Q: What is the target?

A: It is an acylphosphatase from Roseobacteraceae, possibly one domain of the protein. The binder is a nanobody. Every structure and binding effect here is computed, not measured.

Q: Here are the starting sequences.

Target: MKARVTGRVQGVAFRAWTRSRADRLGLSGWVCNEDNGSVSALFDGQKGAVLAMIDELWEGPGAASVLDVQTEMVPHDDALSGFYIRY

Nanobody: QVQLVESGGGLVQAGGSLRLSCAASGITVSDYAMGWYRQAPGKERELVAGILSYSGRTYYADSVKGRFTISRDNAKNTVYLQMNSLKPEDTAVYYCAAKSVLDGGKTYWGQGTQVTVSS

Predicted complex (target, then binder):
């Protein structure tokens, strides 16, 4: 599943926080800052773990203020391994 | 049709307490990530508190941590924000929000309730 997170979400350790939570949930994928100030991510793994991760994005780290999380279903990719911060 | 109706706002002196209510219809609050946001004039809308749908875990903006408490009453389909030790900086319009994890991330907003904290 792809997600786009808007609000005060860059410069607040959002990507590191996302990686830590995704690792704990056993998810593969990536998280990336976008030029427009949003954060984008891809989460691949067990359906329940993906839904729990989307739920967690609404919290964010303590310095973040998340206004919106938009999601899109994408095909599973068996080639994805681990969770990375993408620059 | 989804409706979120905030109540409990008003004028209160600094150091006082106030409890906001968000009565929901058209959704079940336990199925949504529920949150309180606030917006002061000339400022961006900011997160105050939230409660996650799946875990039920609560979270708070650093500026309100230890003073505000979010809670959920599923039987009344209502979310509360208990605000203690209020400061003039807490003056804002407070909005209830319902955030779906299942329908493309749509956010439903209430109309807002004014909270004014006088010194």
């Amino acid at each position: 599943m792809k997600a786009r997170v808007t609000g005060r979400v860059q410069g607040v350790a959002f990507r590191a926080w996302t990686r830590s939570r995704a690792d704990r949930l056993g998810l593969s994928g990536w998280v990336c800052n976008e030029d427009n100030g949003s954060v984008s991510a891809l989460f691949d793994g067990q359906k329940g773990a993906v839904l729990a991760m989307i739920d967690e994005l609404w919290e964010g780290p303590g310095a973040a203020s998340v206004l919106d999380v938009q999601t899109e279903m994408v095909p599973h990719d068996d080639a994805l391994s681990g969770f990375y911060i993408r620059y | 049709q989804v409706q979120l109706v905030e109540s409990g706002g008003g004028l209160v002196q600094a150091g006082g307490s106030l409890r906001l209510s968000c009565a929901a219809s058209g959704i079940t609050v336990s199925d949504y990530a529920m949150g309180w946001y606030r917006q002061a004039p000339g400022k961006e809308r900011e997160l105050v508190a939230g409660i996650l749908s799946y875990s039920g875990r609560t979270y708070y903006a650093d500026s309100v941590k230890g003073r505000f408490t979010i809670s959920r009453d599923n039987a009344k389909n209502t979310v509360y924000l208990q605000m203690n030790s209020l400061k003039p900086e807490d003056t804002a319009v407070y909005y209830c929000a319902a955030k779906s994890v299942l329908d493309g991330g749509k956010t439903y907003w209430g109309q807002g309730t004014q909270v004014t904290v006088s010194s």

Where is the site?

A: Numbering each chain sequentially, it centres on a target helix bearing hydrophobic Leu51, Ile54 and Trp58 and acidic Asp55, Glu56 and Glu59. The nanobody's CDR2 and CDR3 loops meet this helix, while its framework reaches target Ser65 to Leu67. All mutations are in the nanobody.

Q: How is predicted binding affected by Ser53Tyr?

A: Negatively. In CDR2, Ser53 hydrogen-bonds to target Asp55 through both backbone and side chain. With tyrosine, no reliable pose emerges, so the cause is unclear. The starting sequence remains the working design.

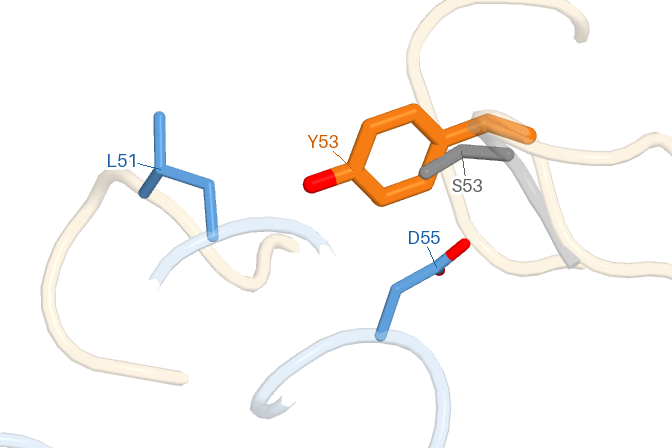
Ser53Tyr laid onto the earlier pose near target Leu51 and Asp55, with the old side chain gray, the new one orange and the target blue. Here and below, any dashes link polar atoms that lie close in one sampled model; the text goes by what most predictions agree on, which may be fewer bonds.

Q: Does Lys99Arg improve predicted binding?

A: Yes, and it is kept. Both CDR3 side chains lie against target Trp58, but arginine's flat, charged tip may suit the ring better. Binder residues 102 and 103 also gain hydrogen bonds to target Thr71 and Met73, though those from Ser53's side chain and Thr107 disappear.

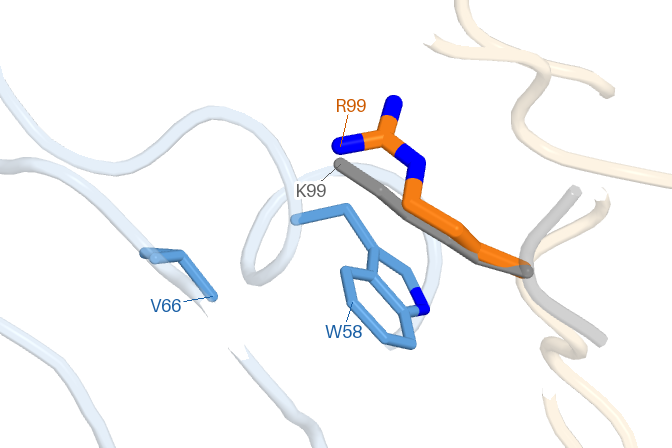
Lys99Arg with target Trp58 and Val66.

Q: With Leu52Asp, is the binder expected to become less sticky?

A: Yes, far less, so it is dropped. Leu52 in CDR2 rests against target Asp55 and Glu59. The variant has no dependable pose, plausibly because those acids repel an added negative charge.

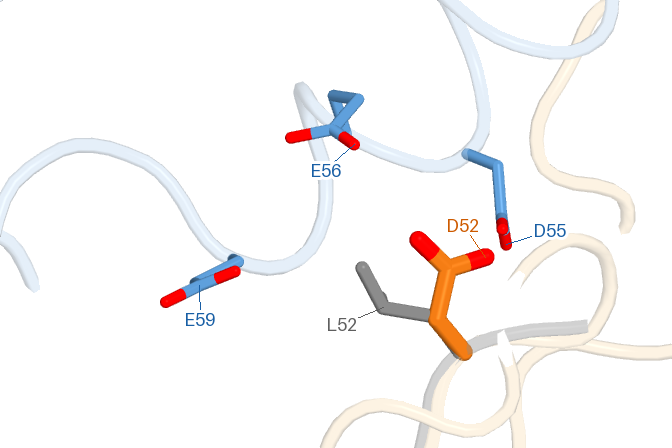
Leu52Asp laid onto the earlier pose near target Asp55, Glu56 and Glu59.

Q: Is Val101Ala a predicted improvement or regression over the working design?

A: A regression, so valine stays. This CDR3 residue touches target Ile54 and Asp55, whereas alanine reaches only Ile54. Its neighbours lose hydrogen bonds to target Trp58, Thr71 and Met73, and new contacts elsewhere apparently fail to compensate.

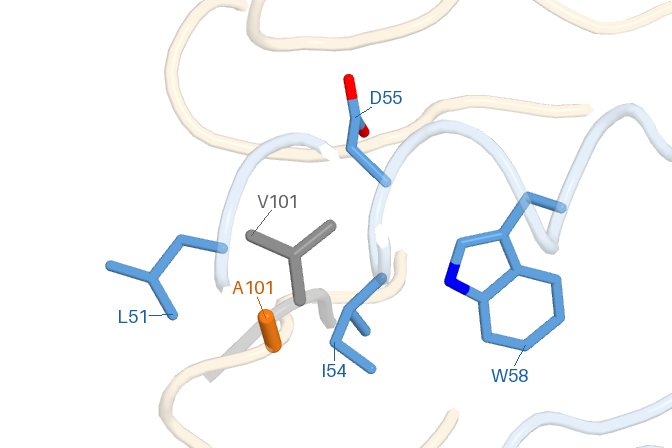
Val101Ala with target Leu51, Ile54, Asp55 and Trp58.

Q: What does Leu102Glu do to predicted binding?

A: It helps, and joins the working design. Both residues hydrogen-bond to target Thr71 through their backbone, so the contacts don't explain the gain.

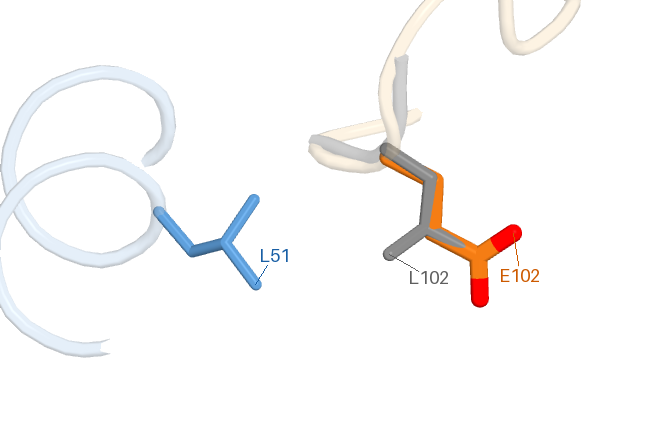
Leu102Glu beside target Leu51.

Q: Is Val101Leu expected to improve binding?

A: No, it makes binding worse and is discarded. Leucine touches target Ile54 and Asp55, where valine now touches only Asp55. However, framework Tyr37 and Leu47 lose their hydrogen bonds to target Val66 and Ser65. With alanine also worse, valine's size seems to seat the binder best.

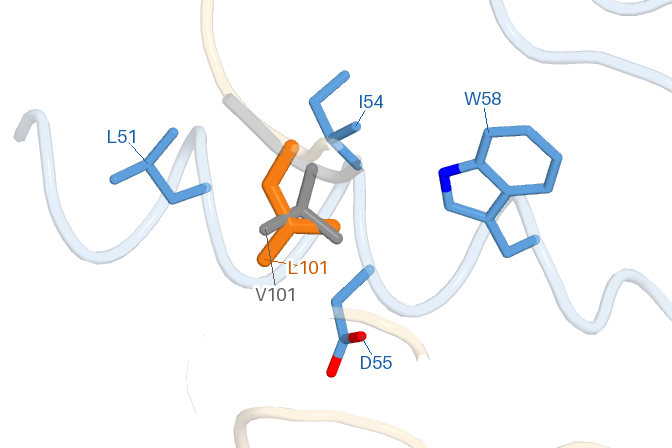
Val101Leu with target Leu51, Ile54, Asp55 and Trp58.

Q: Does Leu52Lys make the modelled binder less sticky?

A: No, about equally sticky, so the working design is unchanged. Lysine replaces leucine's simple packing with salt bridges to target Glu56 and Glu59 and a hydrogen bond to Asp55's backbone. Binder Ala33 and Tyr59 lose contact with target Trp58, perhaps cancelling the benefit.

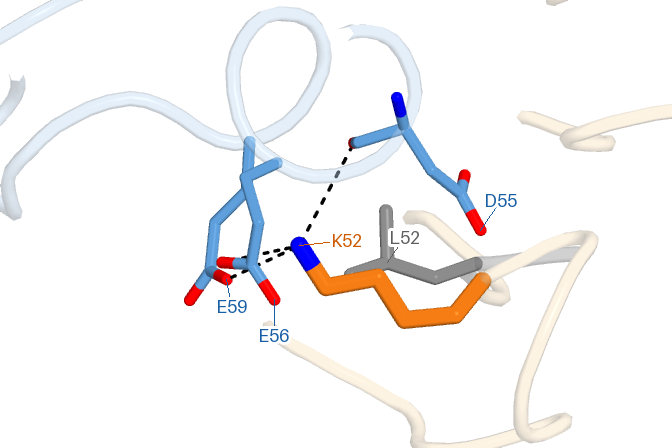
Leu52Lys with target Asp55, Glu56 and Glu59.

Q: For predicted binding, is Glu102Tyr a step forward or back?

A: A step back, so glutamate stays. Tyrosine leans on target Leu51, but the backbone hydrogen bond to Thr71 disappears. The ring may pull the loop away from that strand.

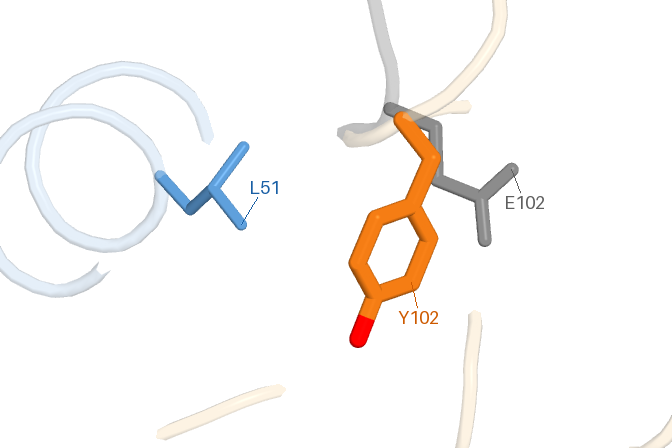
Glu102Tyr beside target Leu51.

Q: How do Arg57His and Asp103Arg together affect predicted binding?

A: Negatively, and neither is kept. In CDR2, histidine removes a like-charge approach to target Arg21 but trades a salt bridge with Glu59 for a hydrogen bond. In CDR3, arginine still touches target Met1 and Met73 but loses aspartate's hydrogen bond to Met73's backbone. Either mutation could be responsible.

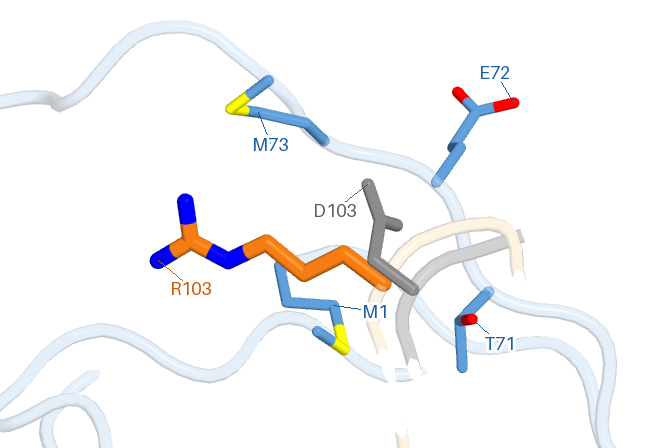
Asp103Arg with target Met1, Thr71, Glu72 and Met73.

Q: Does Tyr54Pro improve modelled binding?

A: No, it makes binding far worse and is dropped. Tyr54 in CDR2 lies against target Leu51 and Asp55, and its backbone hydrogen-bonds to Asp55. Proline has neither an aromatic ring nor a backbone NH, which may explain why no convincing pose is found.

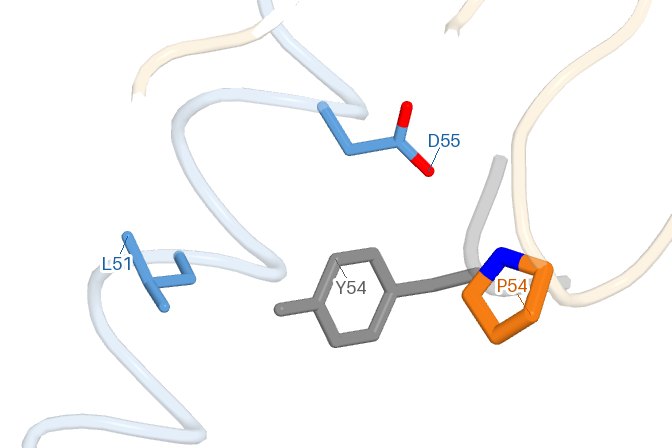
Tyr54Pro laid onto the earlier pose near target Leu51 and Asp55.

Q: With Tyr54Ser, is the binder predicted to lose stickiness?

A: Yes, so tyrosine stays. Serine keeps the backbone bond to target Asp55 and adds another from its side chain, but gives up the packing against Leu51 and Asp55. That packing seems worth more than the extra bond.

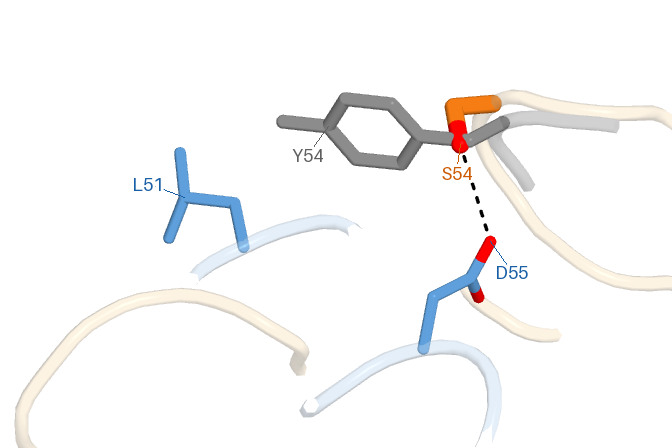
Tyr54Ser with target Leu51 and Asp55.

Q: Is Tyr54Lys an expected improvement or regression?

A: A regression, also discarded. Lysine retains both the backbone bond and the packing at target Asp55, yet misses Leu51. As with serine, leaving that hydrophobic side chain uncovered looks costly.

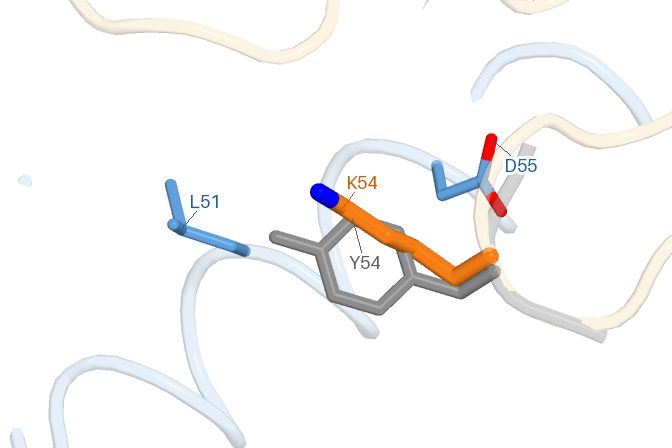
Tyr54Lys with target Leu51 and Asp55.

Q: How does predicted binding respond to Ser53Arg?

A: Positively, and it enters the working design. The backbone hydrogen bond to target Asp55 persists, with no new contact to explain the gain. Attraction to the acidic helix is plausible, and would fit neutral tyrosine's poorer result.

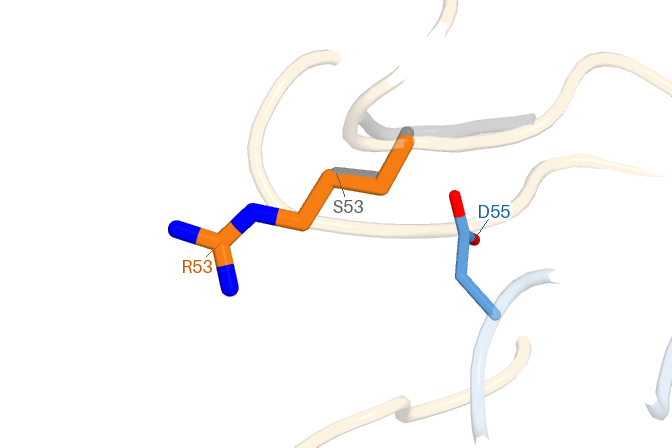
Ser53Arg beside target Asp55.

Q: Do Leu52Lys and Asp103Ile together improve predicted binding?

A: Yes, and both are carried forward. Lys52 again bridges to target Glu56 and Glu59, with the same losses at Trp58. Ile103 gives up aspartate's hydrogen bond but extends its contacts from target Met1 and Met73 to Val50, Leu51, Thr71 and Glu72. Binder Gly104 gains a backbone bond with Thr71, and Tyr54 reaches target Ala52. Since Leu52Lys alone is neutral, filling this largely hydrophobic patch probably drives the gain, though that comparison lacks Arg53.

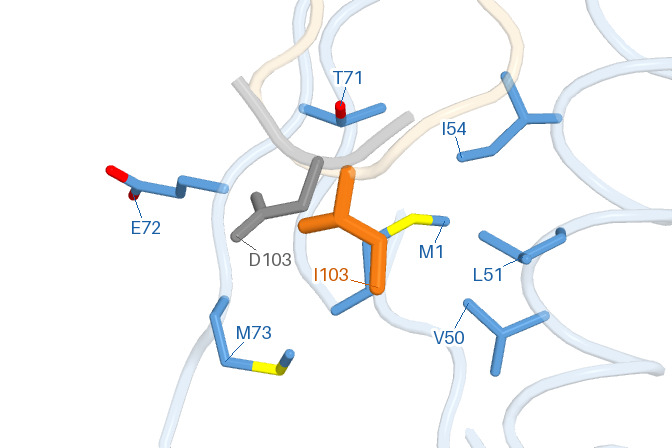
Asp103Ile with target Met1, Val50, Leu51, Ile54, Thr71, Glu72 and Met73.

Q: With Tyr59Lys and Ser100Leu, is the binder expected to be less sticky?

A: Yes, much less, and both are dropped. Binder Tyr59 rests on target Glu59, and lysine adds hydrogen bonds to the backbone of Glu59, Pro61 and Ala64. In CDR3, Ser100's backbone bonds to target Trp58, whereas leucine makes no lasting contact. Ile103 also loses target Leu51. CDR3 may be unseated, but neither mutation can be blamed alone.

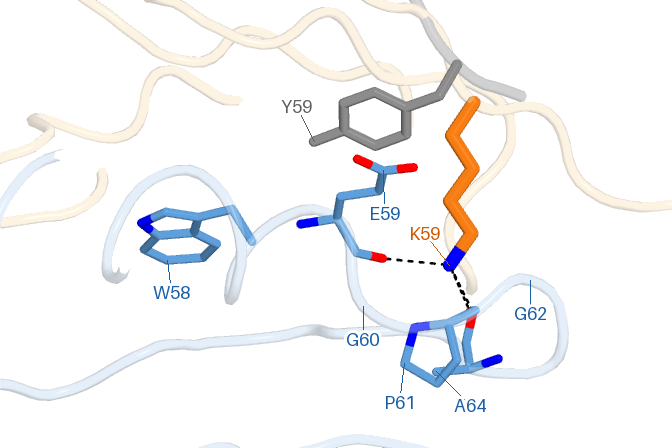
Tyr59Lys with target Trp58, Glu59, Gly60, Pro61, Gly62 and Ala64.

Q: Is Arg99Asp a predicted gain or loss against the working design?

A: A large loss, so arginine stays. Arg99 lies against target Trp58, and aspartate yields no trustworthy pose. A short, negative side chain probably suits neither that ring nor the acidic helix around it.

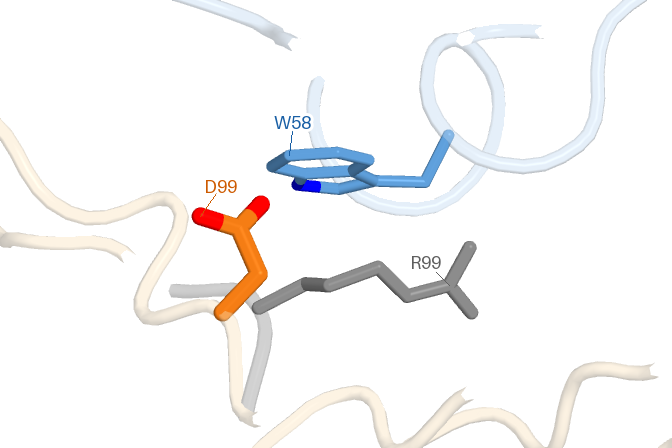
Arg99Asp laid onto the earlier pose beside target Trp58.

Q: How is modelled binding affected by Arg99Met?

A: Very negatively, and it is not kept. Methionine is long but uncharged, and again no pose is reliable. Since both lysine and arginine rest on target Trp58, positive charge appears to matter here, perhaps through a cation–π interaction.

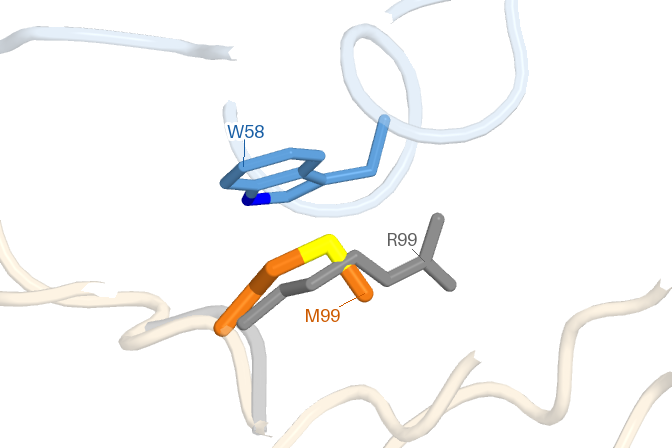
Arg99Met laid onto the earlier pose beside target Trp58.

Q: Which design is best overall?

A: The one carrying Leu52Lys, Ser53Arg, Lys99Arg, Leu102Glu and Asp103Ile. It is predicted to bind far better than the start, with a confidently modelled interface.

Final sequence: QVQLVESGGGLVQAGGSLRLSCAASGITVSDYAMGWYRQAPGKERELVAGIKRYSGRTYYADSVKGRFTISRDNAKNTVYLQMNSLKPEDTAVYYCAARSVEIGGKTYWGQGTQVTVSS

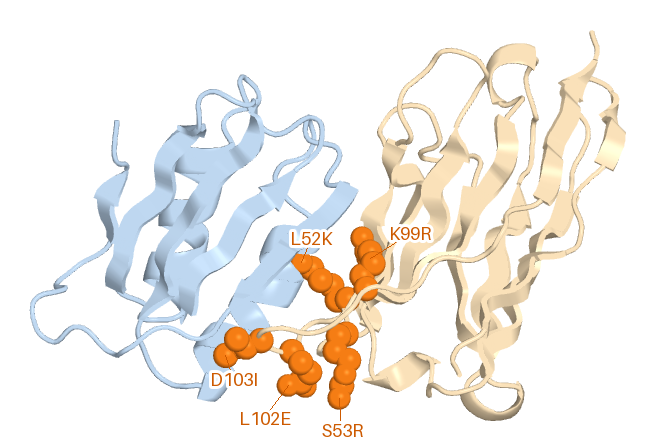
The whole final complex, with the target pale blue, the binder pale orange and the side chains that differ from the start as orange spheres.

Q: What does this target want from a binder?

A: The predictions favor positive charge around the acidic helix, with hydrophobic packing alongside. On the binder, that means arginine at 99 against target Trp58, arginine at 53 near Asp55, and lysine at 52 facing Glu56 and Glu59, although leucine serves about equally there. Tyr54 covers target Leu51, Val101 fits against Ile54, and Ile103 fills the patch between Met1, Val50 and Met73.

They also favor glutamate at 102 and preserving the hydrogen bonds from the CDR3 backbone to target Trp58 and Thr71, and from the framework to Ser65 and Val66. They weigh against aspartate at 52, losing the positive charge at 99, replacing Tyr54 (especially with proline), resizing Val101, and tyrosine at 53 or 102.